A glutamate on one of the target's helices stood out at this site, with polar and positively charged binder side chains gathered around its carboxylate. The target was a DUF6883 domain-containing protein from Methylobacterium, and the binder was a nanobody. All structures were computed, and every effect on binding was a prediction from a model's judgement of the interface, never a measurement.

Target sequence: MTDGFVAVTWVVEHAKITRYLLDLSHKEGGSKAKYLLALGFTPDDPETLASALVRHALAHMPGRHVDPPIGLRRVIFEGETETPDGRSLSICAVWELTTLTEIRLITVVPLTK

Starting nanobody, numbered sequentially along the chain: QVQLVESGGGLVQAGDSLRLSCAASGRTSSVYAMGWFRQAPGKERERVASILIGVKFADYADSVKGRFTISRDNAKRTLYLQMNTLKPEDTAVYYCAAKDDSYRTYWGQGTQVTVSS

Structure prediction before any mutation:
Amino acid sequence: MTDGFVAVTWVVEHAKITRYLLDLSHKEGGSKAKYLLALGFTPDDPETLASALVRHALAHMPGRHVDPPIGLRRVIFEGETETPDGRSLSICAVWELTTLTEIRLITVVPLTK
Amino acid sequence: QVQLVESGGGLVQAGDSLRLSCAASGRTSSVYAMGWFRQAPGKERERVASILIGVKFADYADSVKGRFTISRDNAKRTLYLQMNTLKPEDTAVYYCAAKDDSYRTYWGQGTQVTVSS
């Protein structure tokens, strides 16, 4: 079911992966890093987490669209996908539509279950 | 099931530039990432640079940032490494690598880059 969805370019910033999501010392991201590192993602191979986040988004289309009072529209994808070692990546991923055809990763929140 | 063929290696002088190419063939539709690695004699293989297919993302080793540029021609299914301001420390066998969505890594045969002082 893709009616109403525009084909987009996925943007994952390198610093989002290496200095936030996989950085145990980051003030806001340390617990996220603990979760993601435990699933086998590593800062030595940051493209694998970046790809997994896009695959997660595609698996949970069309996502939940939110128009904040200030800033750009966000698309939120919530659910599970398979990790490289066969475990489950269970997250809420928040993306921002930076243009009509471009979407950029903002953050990831592990789901407790 | 993915074949990778490197070319463009050779002997150059310090300060020179060189462009490596990697042609991909076979079941390339499942490839989500490509990159360059290098291995000097007596050293472990190290990542040089990588990109994602279909996603704006690139990663570079600190030792090559600002000097090397990874890129891909999607139509030709060819990965490039533009190597500028080469140093003797860049001497190594350079390998093209690809990862598929089953997380298997495919390697090329390698191409020798030698930088003389």

That glutamate, target Glu47, met the binder's Arg47, Ser50 and Lys99. Nearby, CDR2 paired with the target backbone at Trp10 and Val12, while CDR3 reached toward Pro84. Throughout, substituted residues belonged to the binder and their contacts to the target.

Round 1 tested p.Lys56Thr/p.Tyr103Asn. Lys56 in CDR2 made that backbone pairing, touched Thr9 and Val11, and formed a salt bridge with Glu102. Tyr103 in CDR3 lay against Thr48 and Pro84 and hydrogen-bonded to Arg55. The variant was predicted to lose affinity and was dropped. It could not be placed reliably, and losing either the charge or the ring might have been responsible.

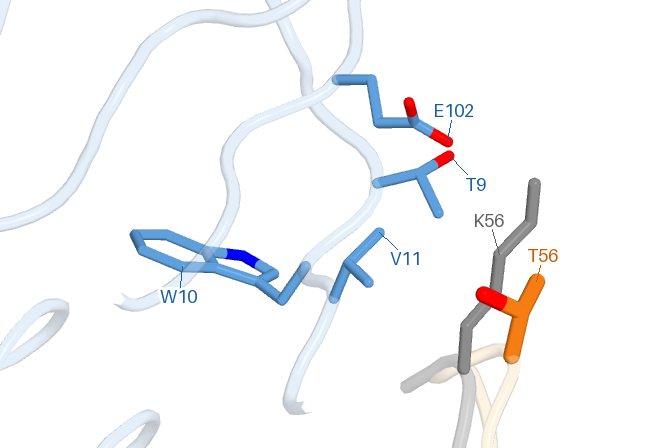
Overlay of p.Lys56Thr on the earlier pose near target Trp10, Val11 and Glu102, with the old side chain gray, the new one orange and target residues blue. Only one of the repeated predictions is pictured each time, with dashes for its possible hydrogen bonds; the text goes by what most predictions agree on, which may be fewer bonds.

Round 2 introduced p.Leu52Lys in CDR2, where leucine rested against helical Glu47, Ala50 and Ser51. With lysine installed, the binder was expected to prove inferior. Its position became uncertain. A positive charge near Glu47 looked attractive, but the long side chain may have lacked room.

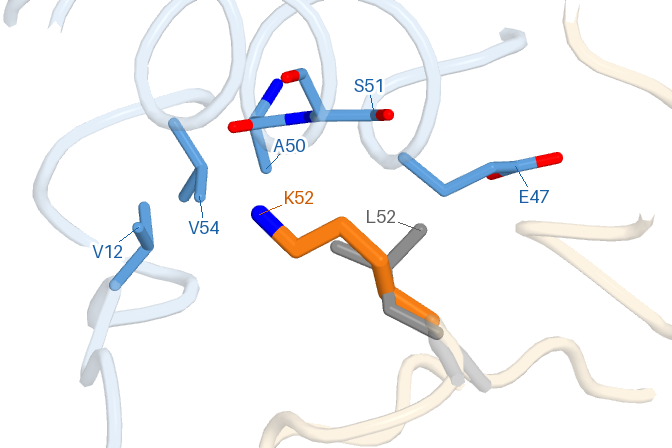
Overlay of p.Leu52Lys on the earlier pose near target Glu47, Ala50 and Ser51.

Round 3 tried p.Leu52Tyr at the same helix contact. Relative to the best design so far, still the starting one, it seemed in the model to disfavor complex formation. No dependable pose emerged, perhaps because a rigid ring could not fit so close to the helix.

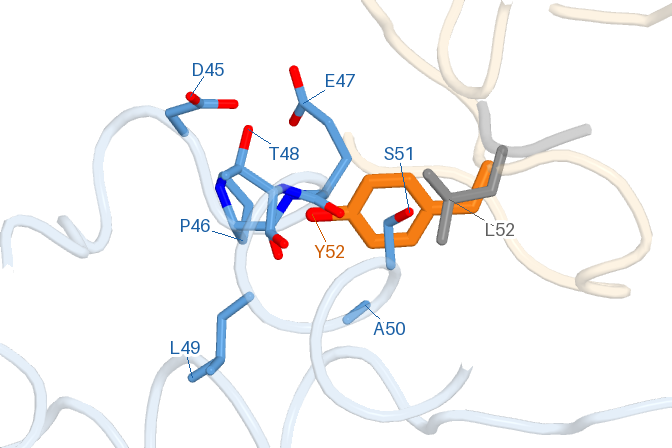
Overlay of p.Leu52Tyr on the earlier pose along target Asp45 to Ser51.

Round 4 combined p.Tyr32Arg/p.Leu52Phe. Tyr32 in CDR1 hydrogen-bonded to Thr48 and touched Ser51, which Leu52 also contacted. The variant lost predicted affinity and was discarded. Its binding mode was unresolved; crowding at position 52 was plausible but could not be separated from the loss of Tyr32.

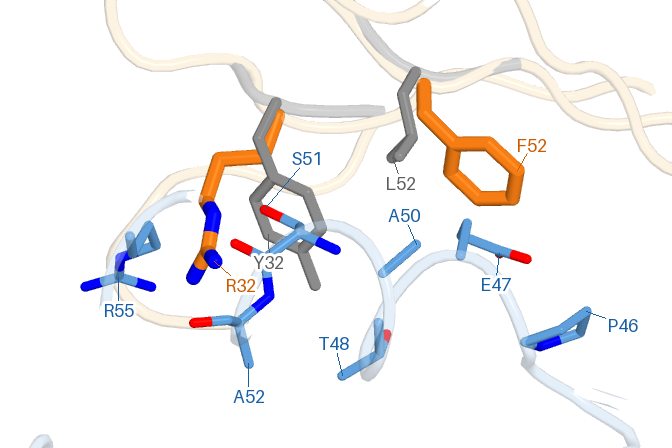
Overlay of p.Tyr32Arg/p.Leu52Phe on the earlier pose near target Glu47, Thr48 and Ser51.

Round 5 made p.Gly54Asn at a CDR2 position without any consistent target contact. With asparagine installed, the binder was predicted to be superior, and it became the best design so far. Asn54 made no lasting contact either, so the contacts did not explain the gain. An effect on loop shape was one possibility.

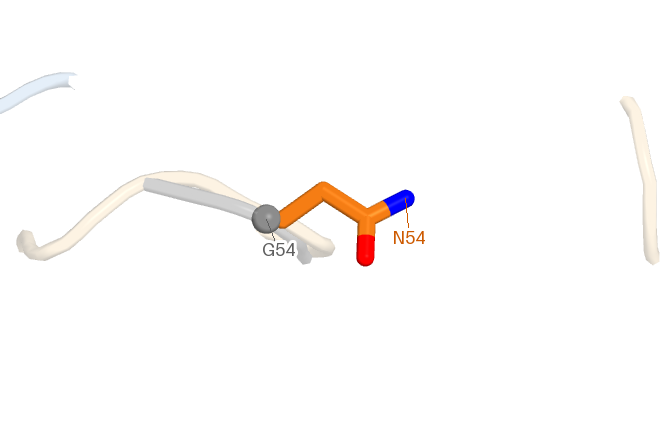
Close-up of p.Gly54Asn, with no target residue near enough to draw.

Round 6 examined p.Lys99Val in CDR3, where lysine formed a salt bridge with Asp45. Relative to the best design so far, it was computed to disfavor complex formation strongly. The model found no convincing arrangement. Short, uncharged valine presumably left this acidic patch without a needed partner.

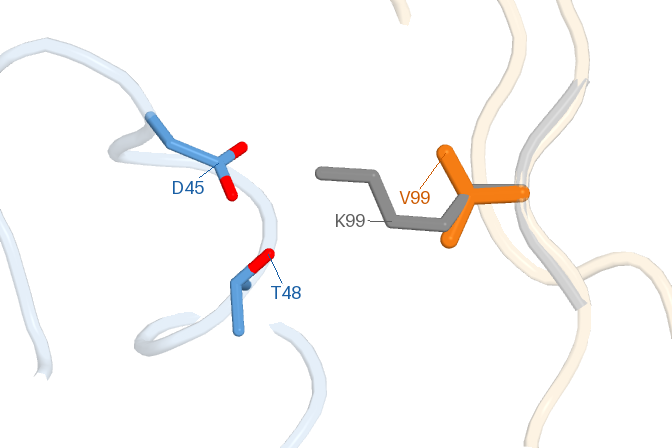
Overlay of p.Lys99Val on the earlier pose near target Asp45 and Thr48.

Round 7 tested p.Tyr103Phe, removing the hydroxyl from a residue that touched Thr48 and Pro84 and hydrogen-bonded to Arg55. The variant was predicted to lose affinity. Its pose was doubtful, suggesting that the ring alone could not do tyrosine's job.

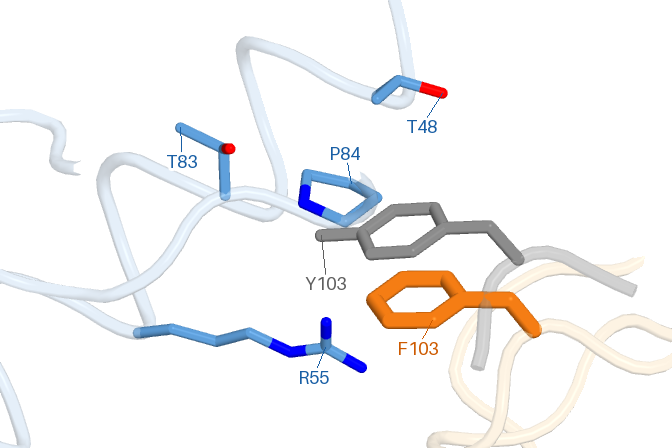
Close-up of p.Tyr103Phe with target Thr48, Arg55, Thr83 and Pro84.

Round 8 paired p.Leu52Tyr/p.Phe57Trp. Leu52 still lay against the helix, while Phe57 in CDR2 sat among Val12, His14, Pro46, Glu47 and Ala50. With both installed, the binder was expected to prove far inferior. No trustworthy pose remained. Larger rings may have overfilled the space, though tryptophan's share was unclear because Tyr52 had already fared poorly alone.

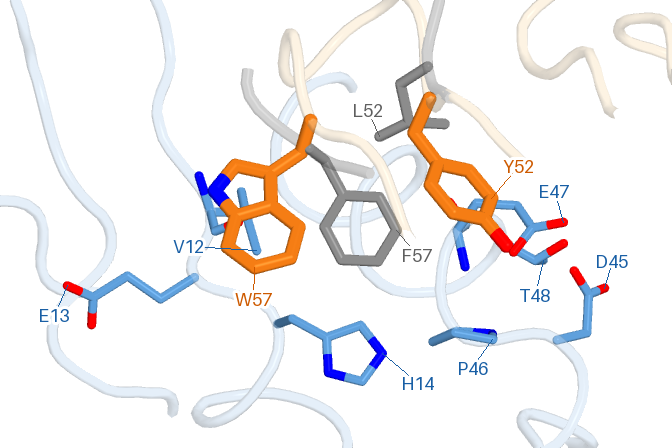
Overlay of p.Leu52Tyr/p.Phe57Trp on the earlier pose near target Val12, His14, Pro46 and Glu47.

Round 9 introduced p.Leu52Asn at the contact with Glu47, Ala50 and Ser51. Relative to the best design so far, it was predicted to favor complex formation strongly, and it was carried forward. Asn52 nestled against Glu47 and hydrogen-bonded to its backbone. The binder's Tyr32, Ala33 and Val55 gained contacts with Thr48, Glu47 and Val11, respectively, and binder Asp59 no longer sat near the like charge of Glu47. A compact amide probably let the surfaces settle together as leucine and the longer or bulkier replacements could not.

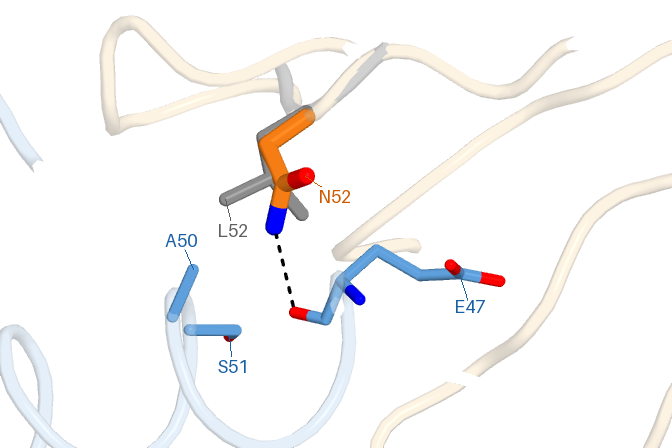
Close-up of p.Leu52Asn with target Glu47, Ala50 and Ser51.

Round 10 tried p.Asp101Tyr in CDR3, where aspartate only grazed Arg55 and Pro84. The variant was predicted to keep about the same affinity and was not adopted. Tyr101 leaned on Arg55, and binder Tyr103 regained a hydrogen bond to that arginine. These additions at the rim apparently contributed little overall.

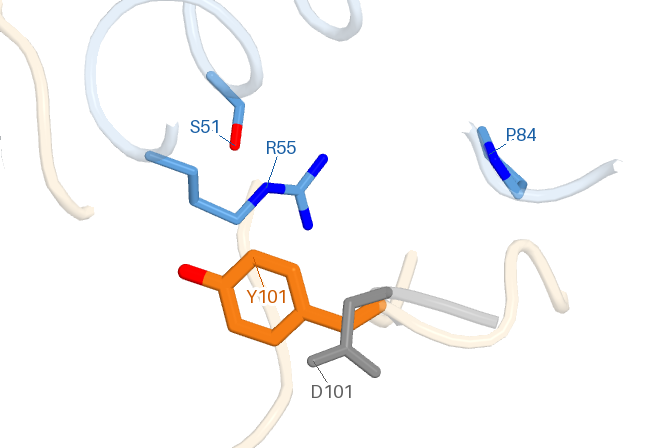
Close-up of p.Asp101Tyr with target Ser51, Arg55 and Pro84.

Round 11 repeated p.Tyr103Phe on the Asn52 design, where tyrosine touched Thr48 and Pro84 without a steady bond to Arg55. With phenylalanine installed, the binder was again expected to prove inferior. Phe103 kept Pro84 but lost Thr48. The hydroxyl therefore seemed to matter beyond one hydrogen bond, perhaps by helping seat the ring.

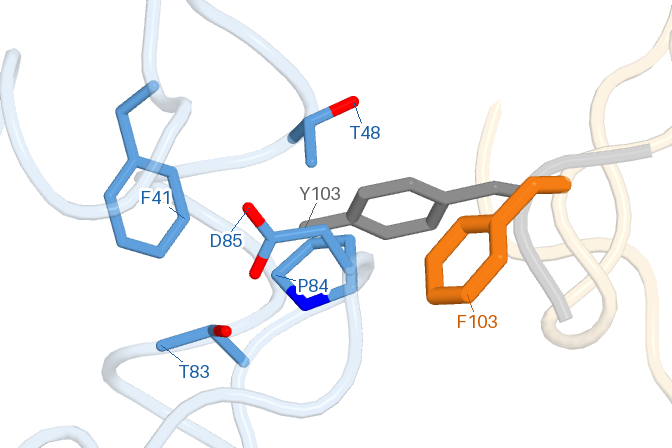
Close-up of p.Tyr103Phe with target Phe41, Thr48, Thr83 and Pro84.

Round 12 made p.Ser102Tyr in CDR3, where serine just brushed Pro84. Relative to the best design so far, it appeared in the model to disfavor complex formation sharply. The binder could not be positioned with certainty. The slight original contact explained little, but a bulky ring may have disturbed the loop carrying Tyr103.

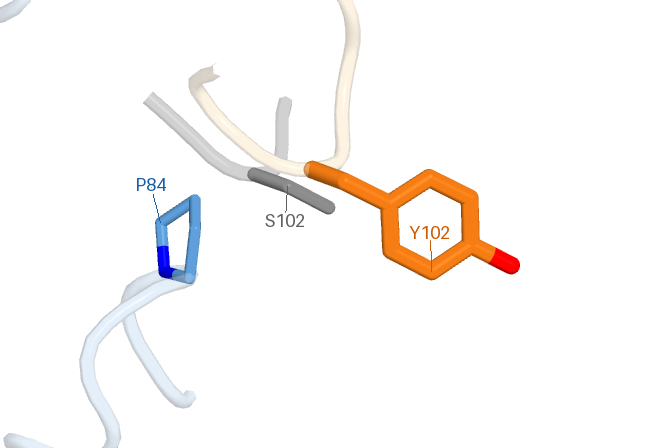
Overlay of p.Ser102Tyr on the earlier pose beside target Pro84.

Round 13 tested p.Tyr103His at the contact with Thr48 and Pro84. The variant lost a great deal of predicted affinity. Its placement was unreliable. Histidine offered a polar ring, but probably lacked tyrosine's reach and hydrophobic surface.

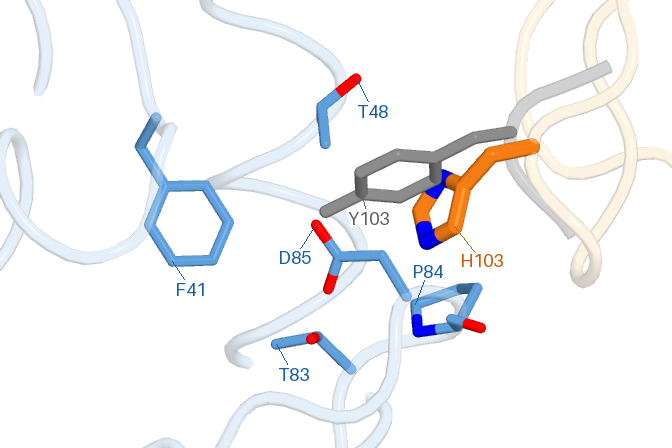
Overlay of p.Tyr103His on the earlier pose near target Thr48, Thr83 and Pro84.

Round 14 combined p.Tyr32Glu/p.Ser50Ala. Tyr32 hydrogen-bonded to Thr48 and lay against both it and Ser51, while Ser50 in CDR2 hydrogen-bonded to Glu47. With both installed, the binder was predicted to be much inferior. No settled pose was found. The pair removed hydrogen-bonding hydroxyls and brought negative charge toward an acidic surface, and either effect could have hurt.

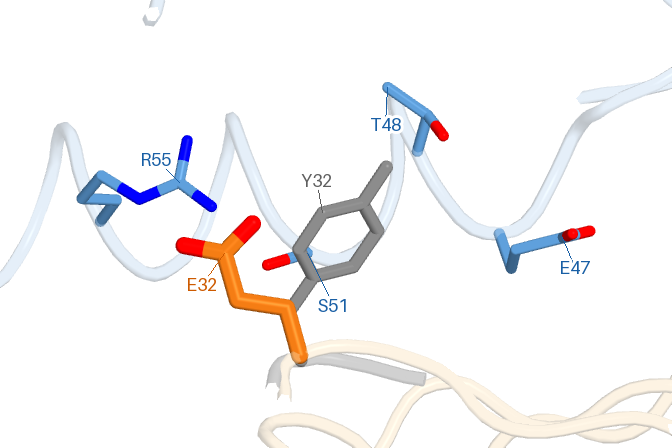
Overlay of p.Tyr32Glu on the earlier pose near target Glu47, Thr48 and Ser51.

Round 15 introduced p.Lys56Arg/p.Ala58Gln in CDR2. Lys56 still paired with the Trp10 and Val12 backbone and touched Val11, but no longer bridged to Glu102; Ala58 skimmed His14. Relative to the best design so far, the pair was computed to favor complex formation and was kept. Arg56 preserved the lysine's contacts and restored the Glu102 salt bridge, Gln58 remained marginal, and binder Tyr103 gained Thr83. Arginine's reach offered a plausible explanation, although neither substitution was tested alone.

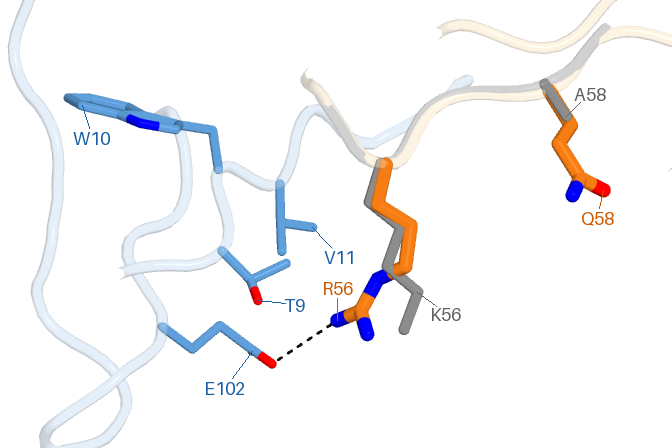
Close-up of p.Lys56Arg/p.Ala58Gln with target Thr9, Trp10, Val11 and Glu102.

Round 16 tested p.Arg56Val/p.Tyr103Leu. Arg56 held the backbone pairing, Val11 and Glu102, while Tyr103 touched Thr48, Thr83 and Pro84 and hydrogen-bonded to Arg55. The variant was predicted to lose much of its affinity and was rejected. Val56 kept the pairing and Val11 but lost the salt bridge, and Leu103 retained only Pro84. Both losses probably mattered, in unknown proportions.

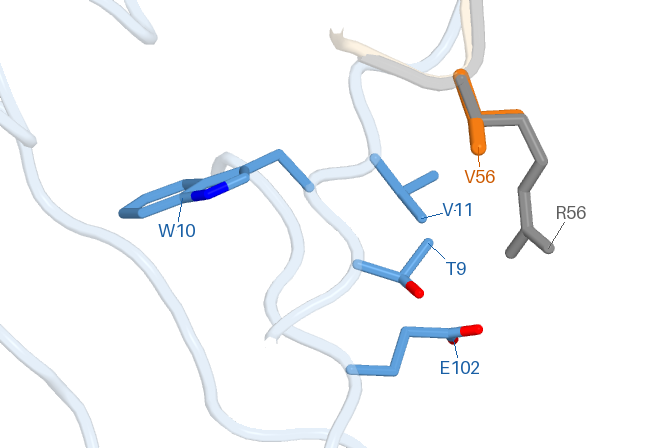
Close-up of p.Arg56Val with target Thr9, Trp10, Val11 and Glu102.

The best design overall came from round 15 and carried p.Leu52Asn/p.Gly54Asn/p.Lys56Arg/p.Ala58Gln. It was predicted to bind far better than the start, with a confidently modelled interface in which Asn52 also hydrogen-bonded to target Ser51.

Final sequence: QVQLVESGGGLVQAGDSLRLSCAASGRTSSVYAMGWFRQAPGKERERVASININVRFQDYADSVKGRFTISRDNAKRTLYLQMNTLKPEDTAVYYCAAKDDSYRTYWGQGTQVTVSS

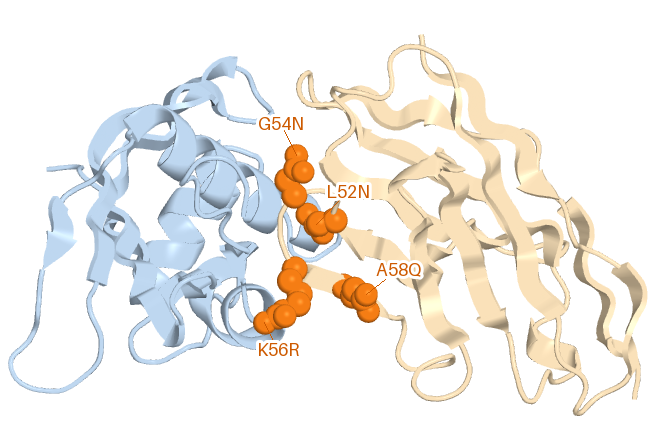
The final complex, with the target pale blue, the binder pale orange and side chains differing from the start as orange spheres.

Taken together, the predictions favored a binder that met target Asp45 and Glu47 with positive charges and hydrogen-bond donors, supplied by its Arg47, Ser50 and Lys99, and approached the helix with a compact asparagine at position 52. The best design also had binder Tyr32 at Thr48, Val55 and Phe57 covering the nonpolar surface around Val12 and Ala50, Asp59 bonding to His14, and a long basic residue at position 56 reaching Glu102 while its backbone paired with the target. Binder position 103 preferred tyrosine, with both ring and hydroxyl, and position 54 preferred asparagine to glycine for unexplained reasons. The predictions argued against long or aromatic side chains at binder position 52, a bulky ring at 102, losing the charge at 99, and trading away Tyr103.